# Minibinder variants against a bacterial CBS domain-containing protein

The target was a bacterial CBS domain-containing protein: MYTAEDIINEKSYDIISTSPDATVADALKIMLEKKIGAIAIKDNENYVGIWTERDLMLNVVTEGFFSKTSKIKDVMSTELKTAQHNNSVFALQDIMLGKRIRHLFIEKEGKIIGILSTGDIIKTILNDKNKELKELNAIVNFDYYENWKFEKKNK

The starting minibinder was: SEFEDLAAALYFILEYYGPGSGFYLWDLGRPKALEIFFELERKAKRYFDNPNEKNLKEAKKVMKDFANEI

Modelled complex:
């Protein structure tokens, strides 16, 4: 059974972070380059926040927000959502779906060892079942895509 | 600019909630969020095709609705 720690060891052991004094534009550049939907904010050696693609949605609709001038510390979330290193991938999925969150910090003995996204969880579940299911995963995603693009008009 | 910021937001929405995400809104049992996603796509396209204050305000309203729904 795959655990949160197993996933972290397979993907990358570096937590992608930025300074609290960085602008949102600085954070976006990193997120685009690293292809991540959330960035940690690290002050010295402490993780003090997270800022996500959902936060971006809320920020861009807020009066006075400009990514080039807004500081990440002023718009980040400071309540870090965590799970334990030994949680199974299925337990992680339940937590994320139940709480409607897409990113979890993974904790081991009081230390943050990584961040996992819903995408990381899905990739691991599909890979854990079998590499031969890789084609079935493509078919499932293709069917959702076709339903989205070519579905008949509602009512 | 507001144009660039809205474009960035839409990019991440498509990447993390769209059909190729692996966690498609319909698959998560979020049909209301999916309806708002399609409305957002239409309003955003209208704004990008014809950038004016009315179209911007409409796109922002739907984006706020989407963010609150998910």
């Amino acid at each position: 059974m795959y655990t949160a720690e197993d996933i972290i060891n397979e993907k990358s052991y570096d937590i992608i972070s930025t300074s609290p004094d960085a602008t949102v534009a600085d954070a976006l550049k990193i997120m685009l380059e690293k292809k991540i939907g959330a960035i940690a904010i690290k002050d010295n050696e402490n993780y003090v926040g997270i800022w996500t693609e959902r936060d971006l949605m809320l920020n861009v609709v807020t009066e006075g927000f400009f990514s080039k001038t807004s500081k990440i510390k002023d718009v980040m979330s400071t309540e870090l959502k965590t799970a334990q290193h030994n949680n199974s991938v299925f337990a992680l999925q339940d937590i994320m779906l139940g709480k409607r969150i897409r990113h979890l910090f993974i904790e081991k003995e009081g230390k943050i060892i990584g961040i996992l996204s819903t995408g990381d969880i899905i990739k691991t579940i599909l890979n854990d079942k079998n590499k031969e299911l890789k084609e079935l995963n493509a078919i499932v995603n293709f069917d959702y895509y076709e339903n989205w693009k070519f579905e008949k008009k509602n009512k | 600019s507001e144009f660039e910021d809205l474009a960035a937001a839409l990019y991440f929405i498509l990447e993390y909630y769209g059909p190729g995400s692996g966690f498609y809104l319909w698959d998560l049992g979020r049909p209301k969020a999916l309806e708002i996603f399609f409305e957002l796509e239409r309003k955003a396209k209208r704004y990008f095709d014809n950038p004016n204050e009315k179209n911007l305000k409409e796109a922002k309203k739907v984006m706020k609705d989407f963010a609150n729904e998910i």

The structures and binding effects described here, however plausible, were computed and not measured.

## Helix 4 and the surface around target Met57

Consider Y24W with M63D, which in round 1 greatly worsened predicted binding. Binder Tyr24 had no lasting target contact, whereas Met63 lay against target Met57 and Val61. The variant could not be placed reliably, plausibly because a carboxylate is costly to bury against such nonpolar side chains. The starting design remained the current lead.

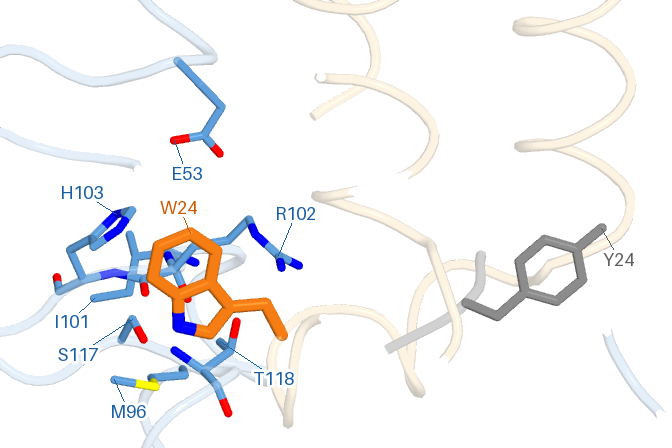
Y24W laid onto the earlier pose, with the old side chain gray, the new one orange and target residues, including Glu53, Arg102 and His103, blue. These views use one predicted model apiece and draw its polar contacts as dashes; the text counts only contacts that most of the models share.

Applied in round 2, Y17F and F37A were predicted to be detrimental to binding. Binder Tyr17 had hydrogen-bonded to target Glu53 and rested against Met57 and Arg102. Phenylalanine, lacking the hydroxyl, held none of these contacts, and the binder shifted. Binder position 37 made no stable contact in either form, although alanine there may have loosened the fold.

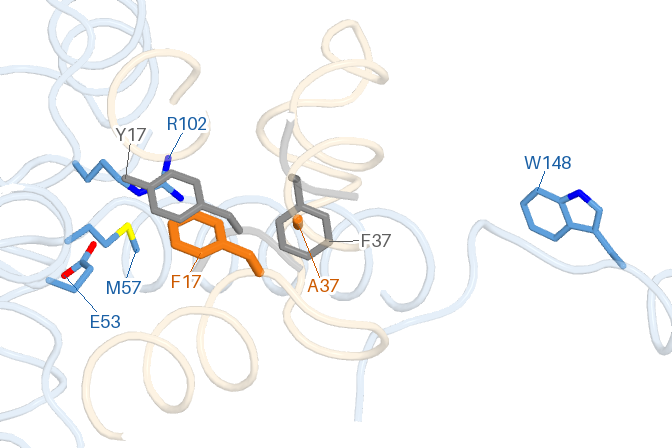
Y17F and F37A, with target Glu53, Met57, Arg102 and Trp148.

Round 3 paired D5N with A67E: a far worse binder by prediction, with no dependable pose. Binder Asp5 had hydrogen-bonded to both the backbone and side chain of target Ser67, and binder Ala67 had fitted against target Met57 and Leu58. Asparagine may have weakened those bonds, while glutamate probably brought too much bulk and charge to a snug site.

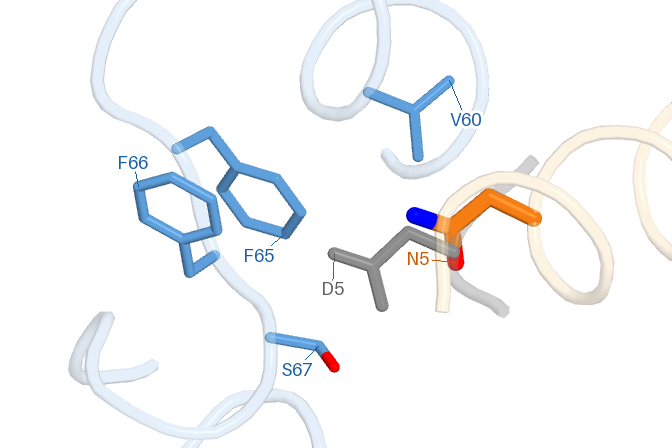
D5N laid onto the earlier pose, with target Val60, Phe65, Phe66 and Ser67.

F23Y and I70E in round 4 likely made a much poorer binder than the current lead, and no convincing complex emerged. Binder Phe23 had touched target Thr118 and Ile122, and the binder's terminal Ile70 had covered target Arg54 and Met57. Both edits added polarity where a nonpolar side chain had packed, so either could have been responsible.

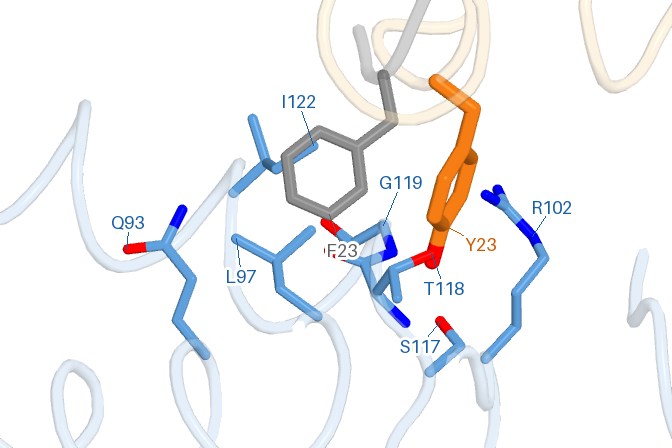
F23Y laid onto the earlier pose, with target Arg102, Thr118 and Ile122.

Consider F37M with F66D, which in round 5 sharply reduced modelled binding and left the pose uncertain. Binder Phe37 had no regular partner on the target, but binder Phe66 leaned on target Met57. Aromatic rings pair well with methionine's polarizable sulfur, making the aspartate the likelier cause.

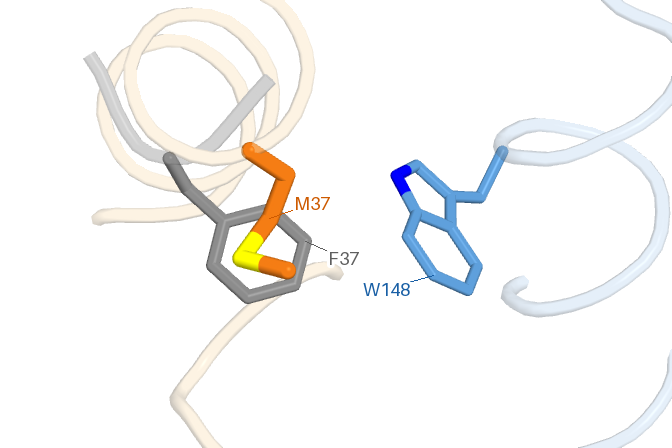
F37M laid onto the earlier pose, with target Trp148.

## Helix 1 and the edges of the interface

In round 6, Y17E and K64T were predicted to be highly detrimental, and the binder found no clear position. Glutamate in place of binder Tyr17 would have faced target Glu53, presumably exchanging a hydrogen bond for repulsion. Shortening binder Lys64 may also have cost its packing against target Val61.

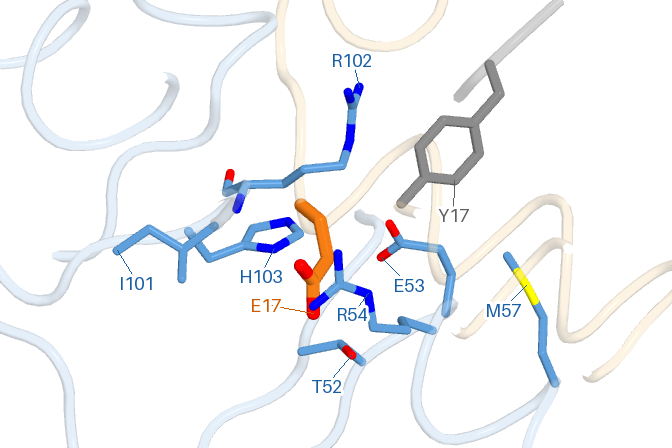
Y17E laid onto the earlier pose, with target Glu53, Met57 and Arg102.

Round 7 brought D5P and I13L: a much weaker predicted binder. Binder Pro5 lost aspartate's hydrogen bonds to target Ser67, and binder Leu13 only grazed target Met57. The salt bridge from binder Glu4 to target Lys68 also disappeared. Proline lacks a backbone amide hydrogen and may have disturbed helix 1.

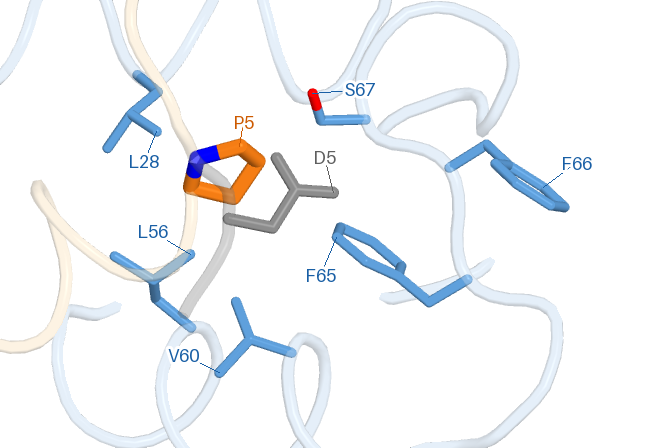
D5P, with target Leu28, Leu56, Val60 and Ser67.

With E2V and I70D, round 8 likely fell far below the current lead, and its pose was unresolved. Binder Glu2 had merely brushed target Phe66. Suspicion therefore fell on binder position 70, where an acid again replaced the hydrocarbon beside target Met57.

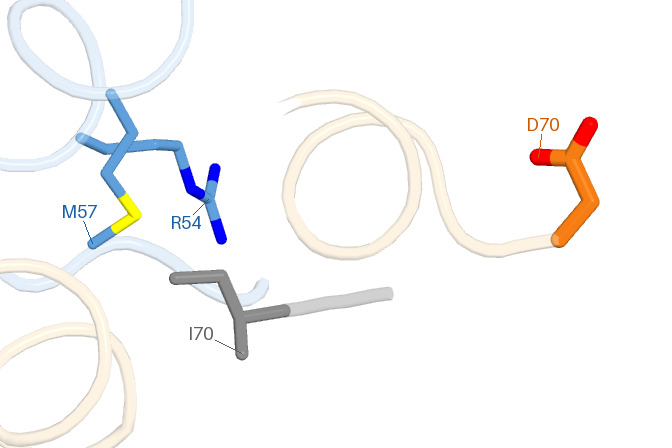
I70D laid onto the earlier pose, with target Arg54 and Met57.

Consider D27R with F37Y, which in round 9 left predicted binding about the same. Neither position engaged the target consistently before or after. Binder Ile70 gained packing and a backbone hydrogen bond with target Arg102, without evident benefit, and the edits were not kept.

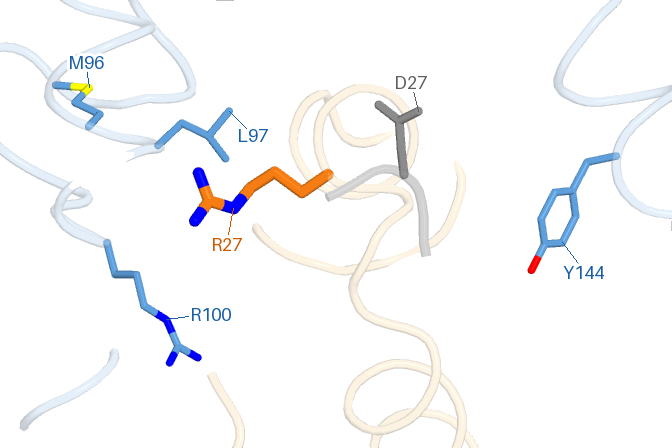
D27R, with target Met96, Leu97, Arg100 and Tyr144.

Applied in round 10, L6I and F37V were expected to harm binding. Binder Ile6 settled against target Val60, which leucine had hardly reached, and binder position 37 still had no steady partner. These contacts did not explain the loss, though both new residues are beta-branched and tend to suit helices less well.

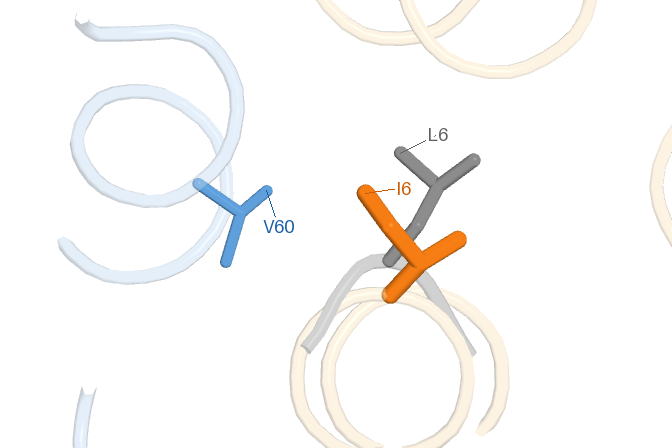
L6I, with target Val60.

Round 11 combined Y16D and F38M: a worse binder as modelled. Binder Tyr16 had packed against target Gly37 and hydrogen-bonded to its backbone. Aspartate instead formed a salt bridge with target Arg102 but sat near the like charge of target Glu53. The pose moved, and binder Tyr17 lost its bond to Glu53, so the new ion pair apparently could not cover the losses. Binder position 38 stayed without a stable contact.

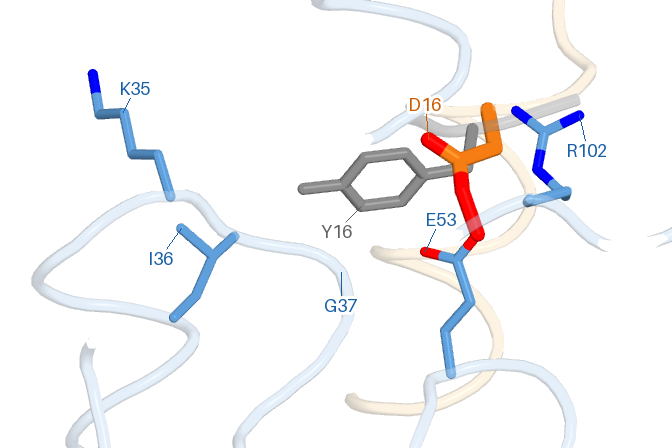
Y16D, with target Gly37, Glu53 and Arg102.

## Helices 2 and 3 and their neighbouring loops

D27L and E41I in round 12 likely gave a far better binder than the current lead. In a shifted pose, binder Ile41 packed against target Tyr145, whose ring offers a natural partner for a nonpolar side chain; glutamate had made no lasting contact. Binder Tyr16 gained a hydrogen bond to target His103, and binder Ile13 and Pro19 reached target Glu53 and Glu146 respectively, while some packing on target Met57 was lost. Binder Leu27, like aspartate before it, had no steady partner but may have acted indirectly. Both edits were carried forward.

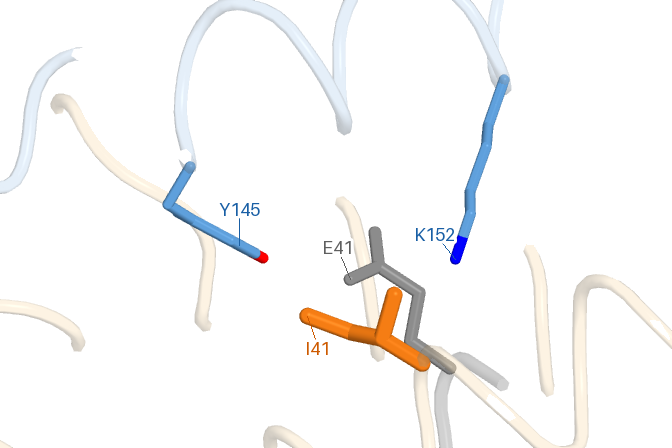
E41I, with the old binder laid onto the new pose and target Tyr145 and Lys152 drawn.

Consider G18E with E69Q, which in round 13 severely worsened computed binding. Binder Gln69 gained a backbone hydrogen bond to target Arg100, but binder Glu18 lost glycine's faint contacts with target Tyr145 and Lys149, and the bond to target His103 vanished. Glycine permits turns that other residues resist, so its replacement may have strained the loop.

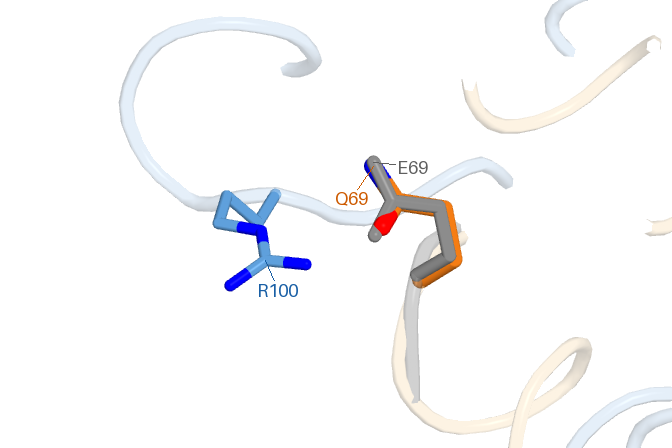
E69Q, with target Arg100.

Applied in round 14, R30M and F66R were predicted to be very damaging, leaving no trustworthy pose. Binder Arg30 had only skimmed target Leu97, whereas binder Phe66 had packed against target Met57. Together with round 5, this suggested that the methionine tolerated neither charge beside it.

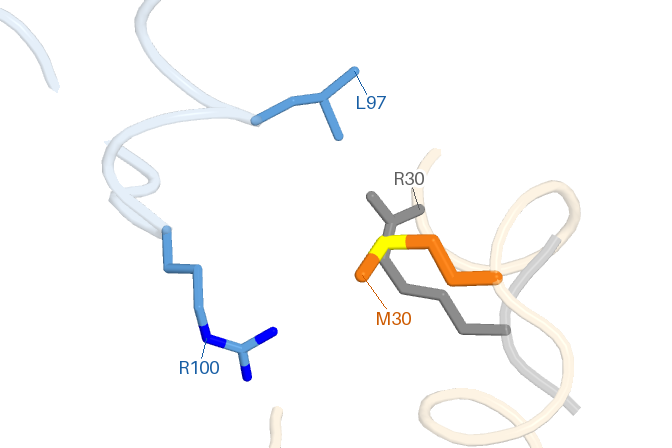
R30M, with target Leu97 and Arg100.

Round 15 joined Y24S and L25F: no real change in predicted binding, and neither edit was retained. Binder Ser24 gave up tyrosine's packing against target Phe142 and Tyr145, while binder Phe25 kept target Leu126 but lost Ile122. The pose shifted, and binder Phe37 and Ile41 also left target Tyr145, suggesting that this patch was dispensable.

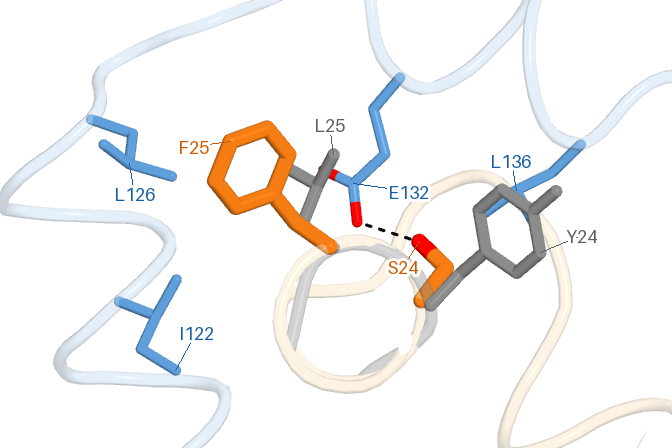
L25F and Y24S, with the old binder laid onto the new pose and target Ile122, Leu126, Glu132 and Leu136 drawn.

## The target's Ile122 and Met57 patches

G22P and I41S in round 16 likely improved on the current lead. Binder Pro22 nestled against target Gly119, Ile122 and Lys123, which glycine had scarcely met. Its ring added nonpolar surface and may have stiffened the beginning of helix 2. Binder Ser41 lost isoleucine's contact with target Tyr145, and the bond to target His103 went too, so neither appeared essential. Both edits entered the current lead, their contributions unseparated.

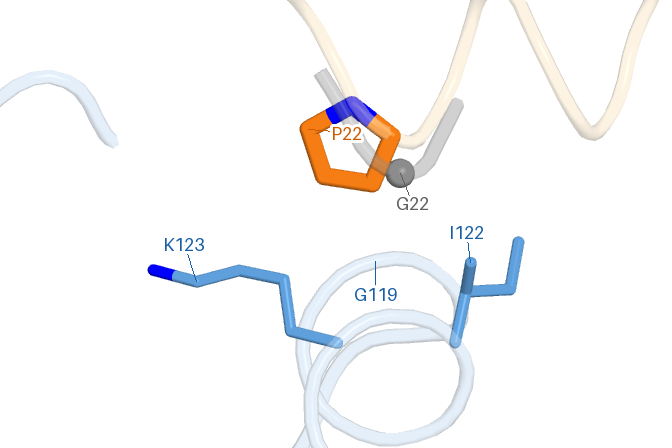
G22P, with target Gly119, Ile122 and Lys123.

Consider E4S with F66S, which in round 17 weakened predicted binding. Binder Glu4 by then had only a glancing contact with target Lys68 to lose. Binder Ser66 hardly reached target Met57, so the missing aromatic ring was the more plausible cause.

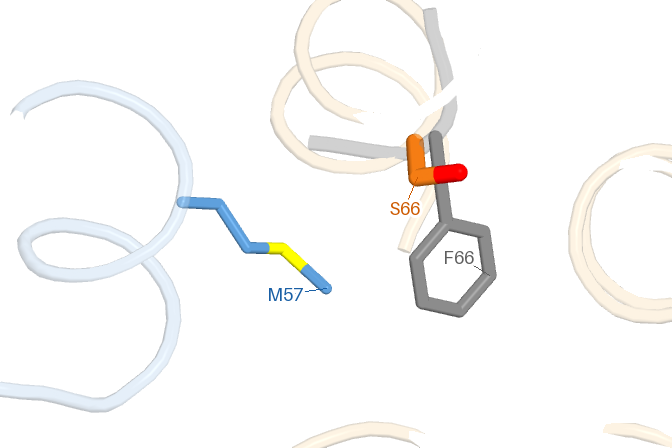
F66S, with target Met57.

In round 18, W26M and K64W were predicted to be neutral and were not adopted. Binder Trp26 had spanned target Arg102, Thr118 and Ile122, and methionine only brushed the latter two. Binder Trp64 kept lysine's contact with target Val61 and added Leu58, so a gain may have offset a loss.

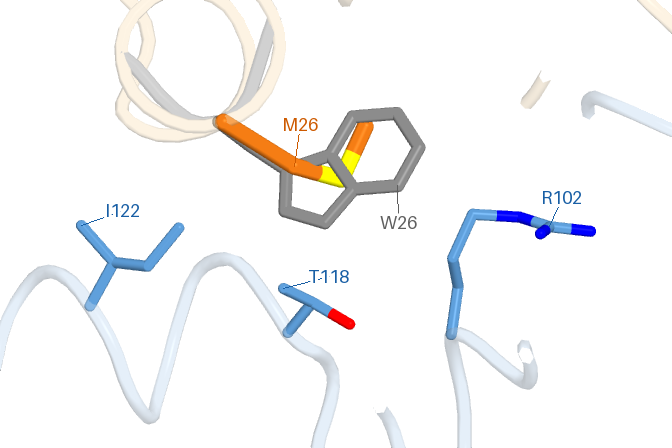
W26M, with target Arg102, Thr118 and Ile122.

Round 19 paired Y16F with F66G: a poorer binder by computation, so the current lead stood. Binder Phe16 preserved tyrosine's packing against target Gly37 and Glu53 and added Ile36. Binder Gly66 nearly lost touch with target Met57 and may also have destabilized helix 4, making it the likelier liability.

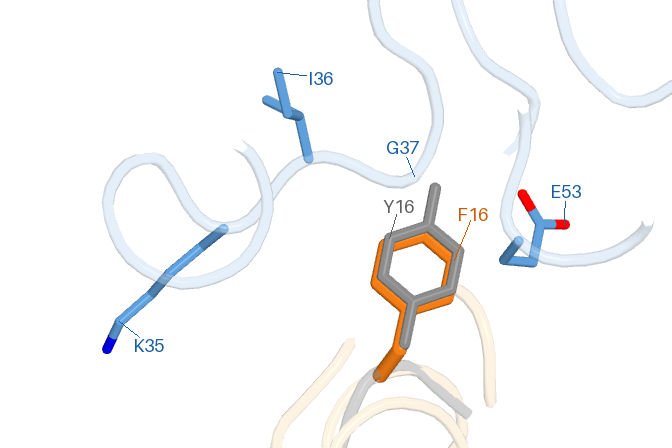
Y16F, with the old binder laid onto the new pose and target Lys35, Ile36, Gly37 and Glu53 drawn.

## The interface as a whole

The best design came from round 16. It carried G22P, D27L and E41S relative to the start and was predicted to bind far better, in a confidently modelled complex.

Its sequence was: SEFEDLAAALYFILEYYGPGSPFYLWLLGRPKALEIFFELSRKAKRYFDNPNEKNLKEAKKVMKDFANEI

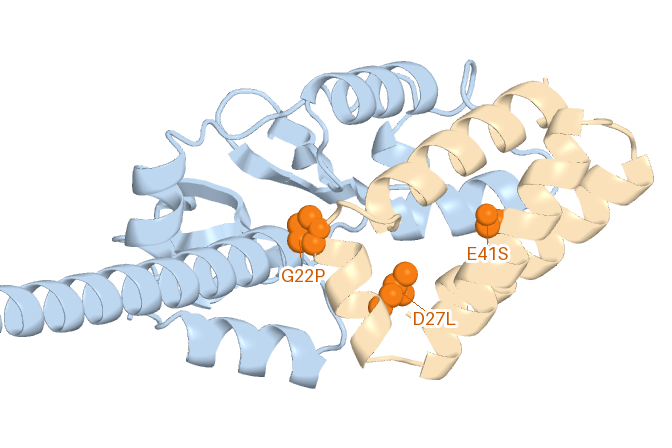
The whole final complex, with the target pale blue, the binder pale orange and side chains that differ from the start as orange spheres.

Because edits came in pairs, preferences at single positions remained inferences. The predictions favored nonpolar cover for target Met57, Leu58 and Val61, supplied by binder Ile13, Met63, a small Ala67 and an aromatic Phe66. Along helix 1, binder Ala9 and Phe12 extended this cover over target Val60, Leu56, Leu28, Met31 and Leu32. The favored polar anchors were binder Asp5 at target Ser67 and binder Tyr17 at target Glu53, with a ring at binder position 16 against target Gly37. On helix 2, binder Pro22, Phe23 and Trp26 presented rings to the target surface around Thr118 and Ile122, although Trp26 appeared replaceable in one pairing.

The predictions disfavored variants with acids at binder positions 16, 17, 63, 67 or 70, charged or tiny residues at 66, proline at 5, or glutamate in place of the loop's Gly18. Above all, they favored keeping charge away from target Met57.